User: A loop phenylalanine, near a tryptophan in the same loop, marks this site on the Antitoxin SocA-like Panacea domain-containing protein from Burkholderiales.

Target sequence: MAYDAKAVANYFLDKAESSGTTLTPMKLQKLVFFAHGWHLGLNDEPLISDPIEAWQFGPVVPSLYHEFKHERAGAITGRATELDLEDFEYQVPAVRNDDIGVKKLMDSVWNTYGKLTAVQLSNLTHLPNSPWDLARKKYDGDMRSVPIDDDLIRTYFRQEAEKNRAKRAAAA

Starting minibinder, 76 residues: MREMVRGIMKFIREALRRGYATEEEKAALREILARFEDLLARNGSEDEYNAIVADLFVVFERIFMREGDDDDEERQ

Folding the sequences together gives this model.
């Protein structure tokens, strides 16, 4: 089952903290997008249930954008929260402790992308025929807030996964 | 590195075109773009590249935090 994007975001914020680093809102958005994309490409299932949109600097999860926009351009110091309507308490969404497969995926995403700047990550999301690029071309008029369908994301990351497998086979 | 720089420069030109940046930010972006052009012409070092990227990071993050919070759309 797909997670609330806040749970995935909080996982990356925990990784940054344990690594002695911080994340800005823009970088967090890209990490969540890449985790969702690779999960779709490798496992054919969405990682997050939240909508993803094409913004100027790449894919954005609007719910996460609004959650952390008080951080402005600075490092995020807290965690995303959700109001539990049954007890009116805020809780911190999390990836389940026993979901080993998702944790391994997200750790791999962290190890691959975590050292890149938000600018470098945003540039990667703008590559020709990327999900962002294709979504933008589909909506010729207003480019703001156009949706990026999971099918576009799945197709792209599946192809990237196949390329990586082919490269490993050729090198062997 | 050269292909990454060219991709980032295209990104900067789009940011200048779309109008989300303030005039101060546009001036900063034009200076950064010139620094990347010079880096490519001189075949500059990775350290020089990282310095330019760090400056670009500050400008892009400021523009990003404004992009999705258009007060006109929220009607406040």
């Amino acid at each position: 089952m797909a997670y609330d994007a806040k749970a995935v975001a909080n996982y990356f914020l925990d990784k940054a903290e344990s690594s002695g680093t911080t994340l800005t809102p823009m970088k967090l958005q890209k990490l969540v997008f890449f985790a969702h994309g690779w999960h779709l490409g490798l496992n054919d299932e969405p990682l997050i249930s939240d909508p993803i949109e094409a913004w100027q600097f790449g894919p954005v999860v609007p719910s996460l954008y609004h959650e952390f926009k008080h951080e402005r351009a600075g490092a995020i110091t807290g965690r995303a929260t959700e109001l539990d309507l049954e007890d009116f308490e805020y809780q911190v969404p999390a990836v389940r402790n026993d979901d080993i497969g998702v944790k391994k995926l997200m750790d791999s995403v962290w190890n691959t992308y975590g050292k890149l700047t938000a600018v470098q990550l945003s540039n990667l999301t703008h590559l020709p025929n990327s999900p962002w690029d294709l979504a933008r071309k589909k909506y010729d008029g207003d480019m703001r807030s156009v949706p990026i369908d999971d099918d576009l994301i799945r197709t792209y990351f599946r192809q990237e996964a196949e390329k990586n497998r082919a490269k490993r086979a050729a090198a062997a | 590195m050269r292909e990454m720089v060219r991709g980032i420069m295209k990104f900067i030109r789009e940011a200048l075109r779309r109008g989300y940046a303030t005039e101060e930010e546009k001036a900063a972006l034009r200076e950064i773009l010139a620094r990347f052009e010079d880096l490519l012409a001189r075949n500059g070092s990775e350290d020089e590249y990282n310095a330019i990227v760090a400056d670009l990071f500050v400008v892009f993050e400021r523009i990003f935090m404004r992009e999705g919070d258009d007060d006109d759309e929220e009607r406040q």

How do the two meet?

Expert: The structures are predicted, and every binding outcome is computed from them rather than measured. The binder lays its third helix across the site, with further contacts from its first helix and a loop. Each design makes replacements in the binder and is compared with the parent, the best design so far.

User: What happens with tyrosine in place of Leu56 and isoleucine in place of Glu61?

Expert: The design is predicted to bind more weakly. In the parent's third helix, Leu56 rests against target Val119, and Glu61 hydrogen-bonds to target Thr24. The new design has no reliable pose, and neither replacement can be singled out.

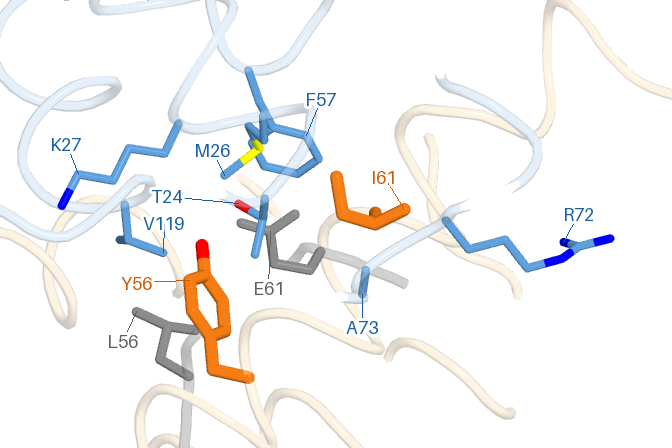
Tyrosine in place of Leu56 and isoleucine in place of Glu61, with target Thr24, Met26 and Val119; old side chains are gray, new ones orange and target residues blue. Only one of the repeated predictions is pictured each time, with dashes for its possible hydrogen bonds; the discussion ignores those that don't recur across predictions.

User: And tyrosine in place of Met4?

Expert: It is predicted to be neutral. This first-helix methionine only grazes target Asn123, and tyrosine only grazes target Gln120, so the ring probably has little to hold. The parent stays.

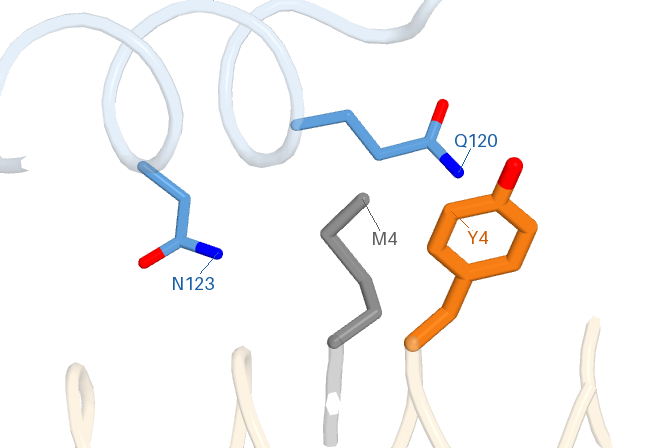
Tyrosine in place of Met4, with target Gln120 and Asn123.

User: What about histidine in place of Phe57 and isoleucine in place of Glu67?

Expert: Predicted binding is about the same, so neither is kept. Binder residue 57 stays against target Ala118 but trades target Thr24 for Val119. Ile67 gives up a hydrogen bond to the backbone of target Gln56 and meets target Phe57 instead of Trp55. Gains and losses may cancel.

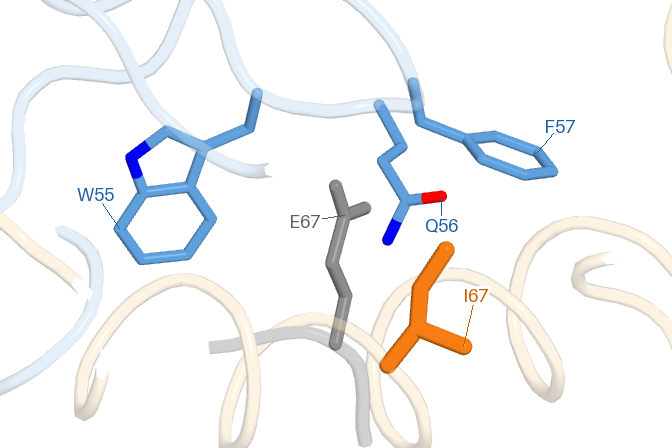
Isoleucine in place of Glu67, with target Trp55, Gln56 and Phe57.

User: Isoleucine in place of Leu56, glutamate in place of Asp69 and glycine in place of Asp70?

Expert: Together they are predicted to be deleterious. The parent's Leu56 touches target Val119, while its Asp69 and Asp70 form salt bridges with target Lys69 and Arg144. Glycine removes a charge and may loosen the helix, but without a dependable pose the cause is unclear.

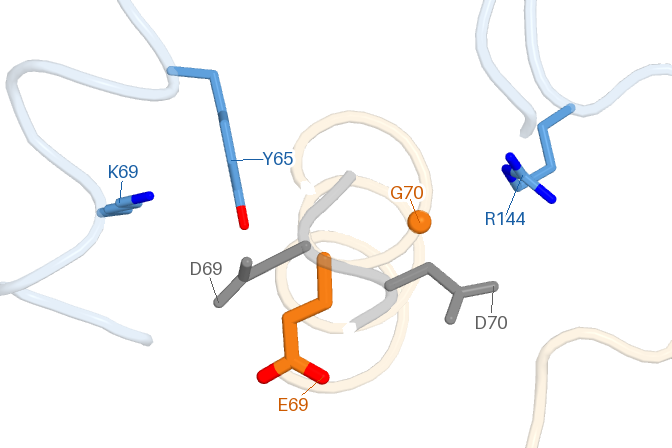
Glutamate in place of Asp69 and glycine in place of Asp70, with target Lys69 and Arg144.

User: How does isoleucine in place of Phe57 fare?

Expert: This design is predicted to bind more tightly and becomes the parent. The binder's phenylalanine lies against target Thr24 and Ala118, whereas isoleucine meets target Thr117 and Val119. Binder Phe64 also gains contact with target Trp55. A side chain without a ring may fit better where this target helix begins.

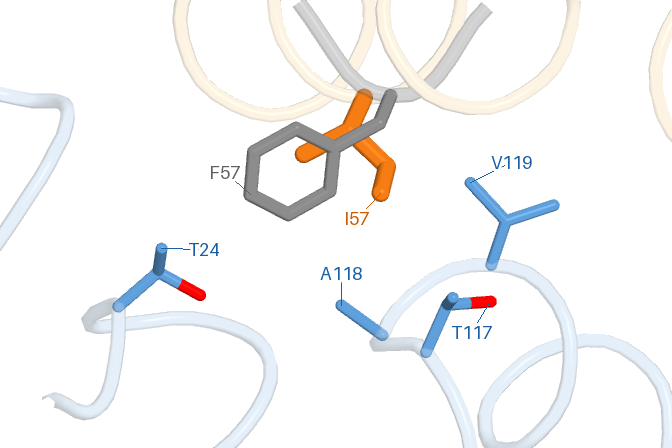
Isoleucine in place of binder Phe57, with target Thr24, Thr117, Ala118 and Val119.

User: Tyrosine in place of Glu61?

Expert: The replacement is predicted to be deleterious. Binder Glu61 hydrogen-bonds to target Thr24 and the backbone of target Met26. The design cannot be placed reliably, but a bulky, neutral ring seems unlikely to reproduce both carboxylate bonds.

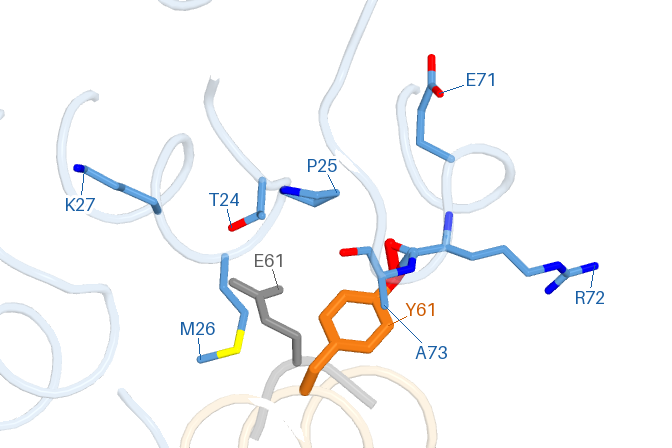
Tyrosine in place of Glu61, with target Thr24, Pro25 and Met26.

User: Valine in place of Ile8, arginine in place of Glu61 and glutamine in place of Asp72?

Expert: This design is predicted to bind far more weakly, and its pose is uncertain. In the parent, Ile8 touches target Val119 and Asp72 has no consistent partner. Arginine cannot accept Glu61's hydrogen bonds, making it a plausible cause, though the replacements are not separated.

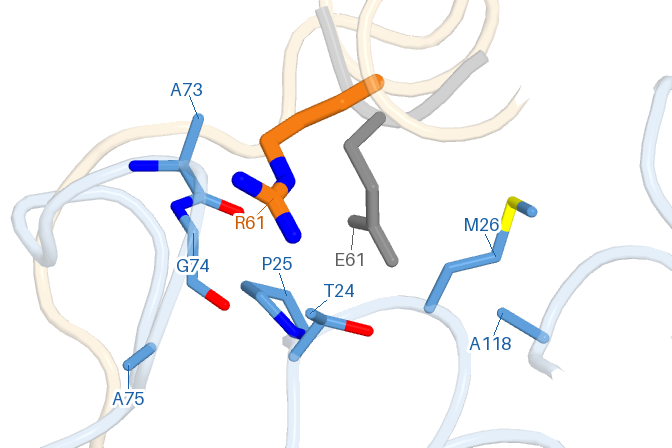
Arginine in place of Glu61, laid onto the parent's pose, with target Thr24 and Met26.

User: What does leucine in place of Phe11 do?

Expert: It is predicted to be strongly beneficial and is carried forward. Both side chains reach from the first helix to target Ser122, Asn123 and His126. With leucine, however, binder Met4 gains contact with target Asn123, and binder Ala15 with target Phe57. The smaller side chain may let the helix settle closer.

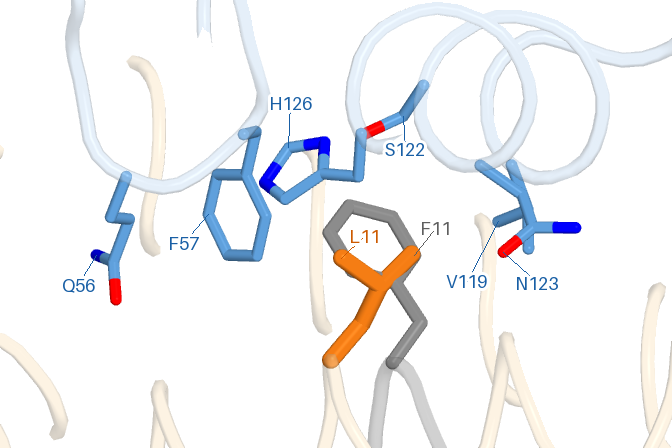
Leucine in place of Phe11, with target Phe57, Ser122, Asn123 and His126.

User: Lysine in place of Glu61?

Expert: The design is predicted to bind far more weakly. No trustworthy pose emerges. The parent's glutamate accepts hydrogen bonds from target Thr24 and the Met26 backbone, at the start of a helix. Exposed amides at such sites generally favor negative charge, so lysine is probably a poor match.

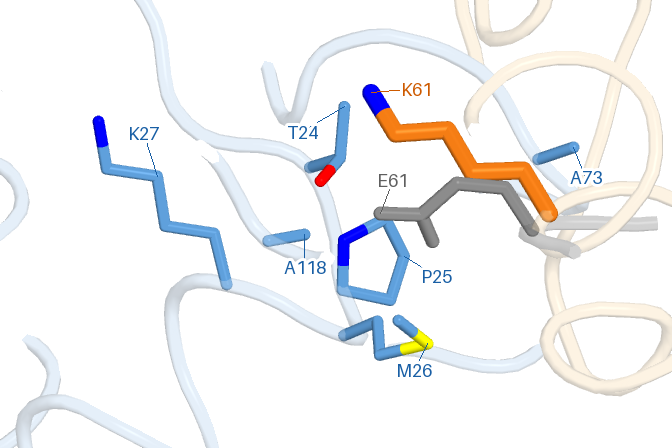
Lysine in place of Glu61, laid onto the parent's pose, with target Thr24, Met26 and Lys27.

User: Isoleucine in place of Leu56, alanine in place of Asp70 and tyrosine in place of Asp72?

Expert: The combination is predicted to be neutral, and the parent stays. Ile56 preserves contact with target Val119, Ala70 loses the salt bridge to target Arg144, and Tyr72 leans on target His66 where aspartate makes a hydrogen bond. Binder Asp69 switches its salt bridge from target Lys69 to Arg72, suggesting that this end of the helix is adaptable.

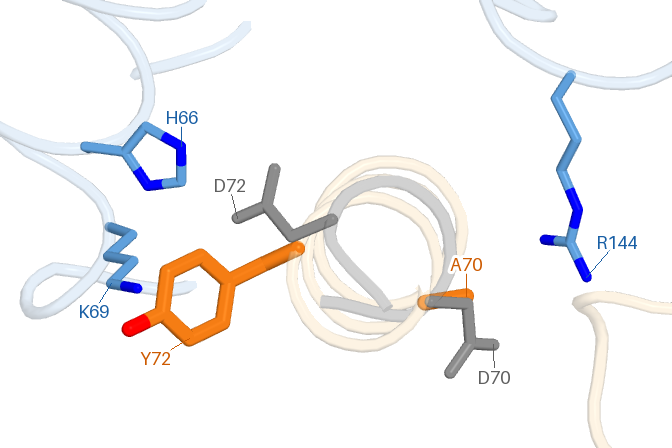
Alanine in place of Asp70 and tyrosine in place of Asp72, with target His66 and Arg144.

User: Lysine in place of Glu61, tyrosine in place of Phe64 and lysine in place of Arg66?

Expert: These are predicted to be strongly deleterious, leaving no credible pose. The parent's Phe64 nestles among target residues including Pro25, Met26, Phe57 and Tyr65, while its Arg66 only brushes target Tyr65. Lysine at binder position 61 causes a large predicted loss alone, so little can be inferred about the others.

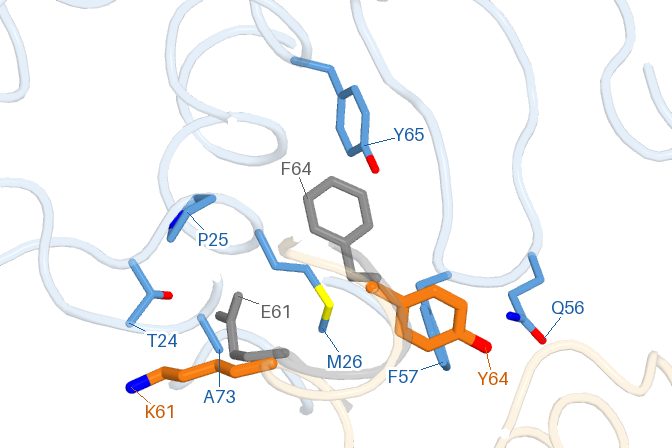
Lysine in place of Glu61 and tyrosine in place of Phe64, laid onto the parent's pose, with target Met26, Phe57 and Tyr65.

User: Leucine in place of Tyr20, tyrosine in place of Phe60 and glycine in place of Asp70?

Expert: This design is predicted to bind far more weakly. Target Arg144 loses both its hydrogen bond to Tyr20, in the binder's loop, and its salt bridge to binder Asp70. Tyr60 still meets target Met26, Phe57 and Val119, but brings a hydroxyl to that nonpolar patch. Any of these could contribute.

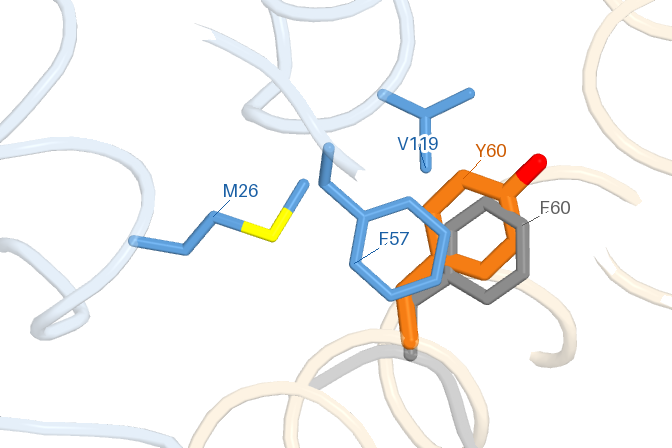
Tyrosine in place of Phe60, with target Met26, Phe57 and Val119.

User: Glutamine in place of both Glu61 and Asp72?

Expert: The pair is predicted to be strongly deleterious. The binder adopts a different pose, with residue 61 leaving target Thr24 and Met26 for Trp38 and Tyr113, and residue 72 losing its hydrogen bond to target His66. Glutamine resembles glutamate in shape, so charge may matter at position 61, although the second replacement clouds that inference.

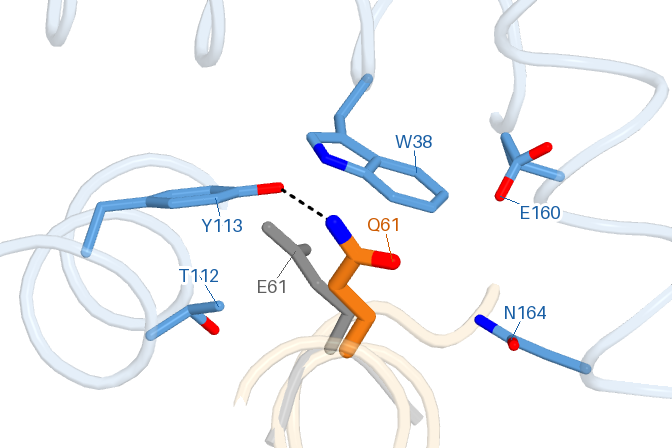
Glutamine in place of Glu61, with the old binder laid onto the new pose beside target Trp38, Tyr113 and Asn164.

User: Glutamate in place of Ile57, arginine in place of Asp69 and glutamate in place of Asp72?

Expert: The design is predicted to bind more tightly, and all three are carried forward. Glu57 keeps isoleucine's contacts and adds hydrogen bonds to target Thr117 and the backbone of target Ala118 and Val119, apparently capping that helix. Arg69 loses the salt bridge to target Lys69, and Glu72 the hydrogen bond to target His66. The cap is a plausible explanation, but no design isolates it.

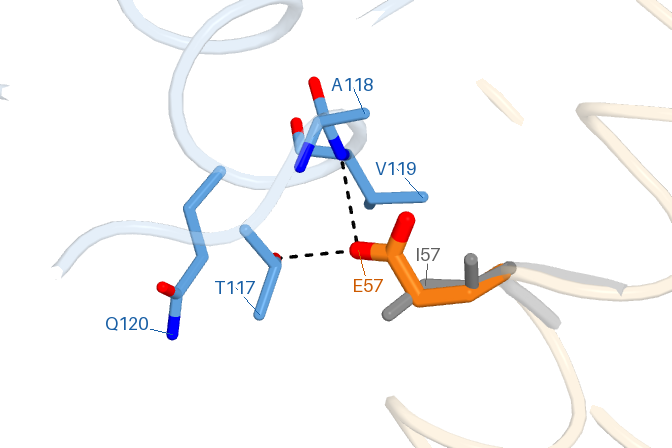
Glutamate in place of Ile57, with target Thr117, Ala118 and Val119.

User: Threonine in place of Gly7 and tryptophan in place of Gly68?

Expert: They are predicted to be deleterious. Thr7 hydrogen-bonds to target Asn123, which glycine hardly reaches. Trp68 keeps a backbone bond to target Tyr65 and adds contacts with target Trp55 and His66. Meanwhile, binder Met4 loses target Asn123 and binder Leu11 loses target Ser122. Added bulk may displace the first helix, but the contacts do not clearly explain the result.

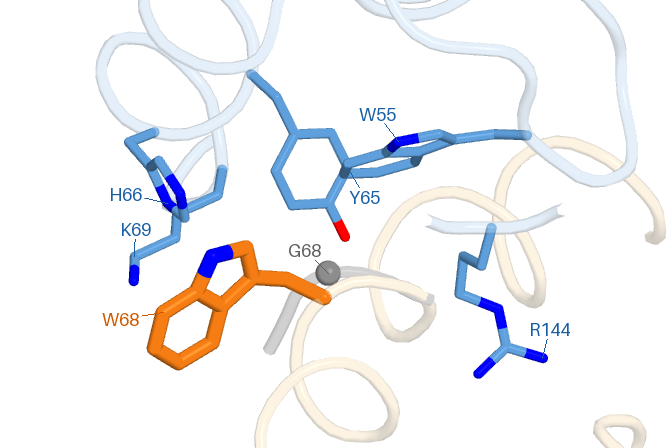
Tryptophan in place of Gly68, with target Trp55, Tyr65 and His66.

User: Isoleucine in place of Leu11 and leucine in place of Asp71?

Expert: The pair is predicted to be beneficial, giving a new parent. Ile11 keeps target Asn123 and His126 and trades Ser122 for Phe57. Leu71 lies against target Trp55 and Ser145, where aspartate has no lasting contact. Either or both may help by covering the target's aromatic loop.

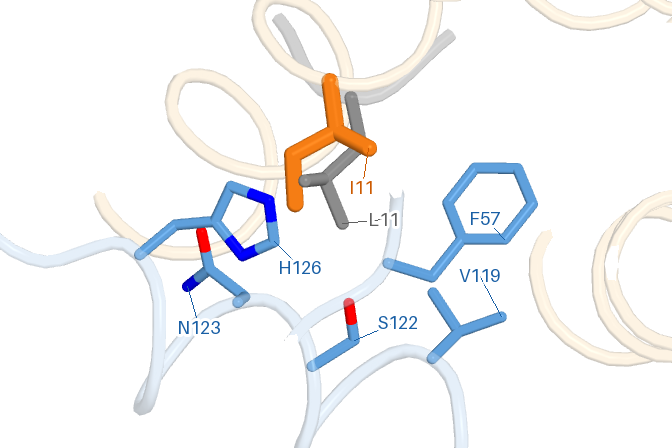
Isoleucine in place of Leu11, with target Phe57, Asn123 and His126.

User: Tyrosine in place of Glu57, lysine in place of Ile63 and tryptophan in place of Met65?

Expert: This design is predicted to bind far more weakly. Tyr57 hydrogen-bonds to target Thr24 but forfeits the bonds to target Thr117, Ala118 and Val119. Lys63 leaves target Phe57 for Gln56, while Trp65 keeps methionine's partners and adds target Arg72. Losing both the helix cap and a nonpolar contact may outweigh the additions.

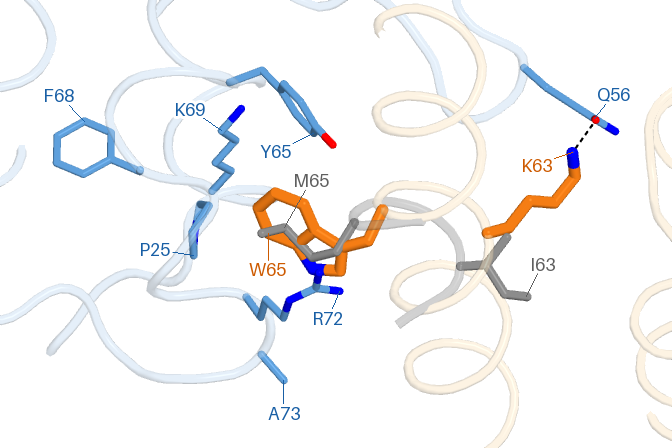
Lysine in place of Ile63 and tryptophan in place of Met65, with target Pro25, Gln56, Tyr65 and Arg72.

User: Which design is best overall?

Expert: The one carrying Ile11, Glu57, Arg69, Leu71 and Glu72, which is predicted to bind far more tightly than the start, with a confidently modelled interface.

Its sequence: MREMVRGIMKIIREALRRGYATEEEKAALREILARFEDLLARNGSEDEYNAIVADLEVVFERIFMREGRDLEEERQ

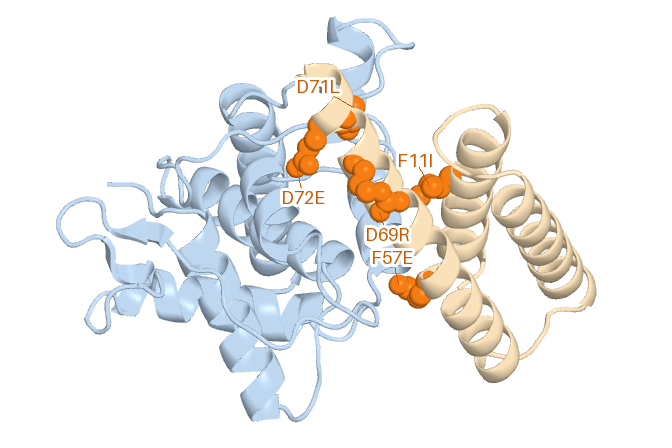
The whole final complex, with the target pale blue, the binder pale orange and side chains that differ from the start as orange spheres.

User: What does this target want from a binder?

Expert: The predictions favor a nonpolar core with glutamates at the starts of two target helices: binder Glu61 at target Thr24 and Met26 and, less certainly, binder Glu57 at target Thr117 to Val119.

In the core, binder Phe60, Ile63 and Phe64 together cover target Met26, Trp55, Phe57 and Tyr65, while binder Ile8 and Leu56 meet target Val119. Binder position 11 favors a medium aliphatic side chain, and leucine at 71 may usefully extend the core. Individual salt bridges near the binder's tail appear more negotiable.

The predictions argue against phenylalanine at binder positions 11 and 57 and, from combined replacements only, against polar groups at 60 and 63 or bulk at Gly7 and Gly68. Above all, they disfavor giving up Glu61, especially for a positive charge.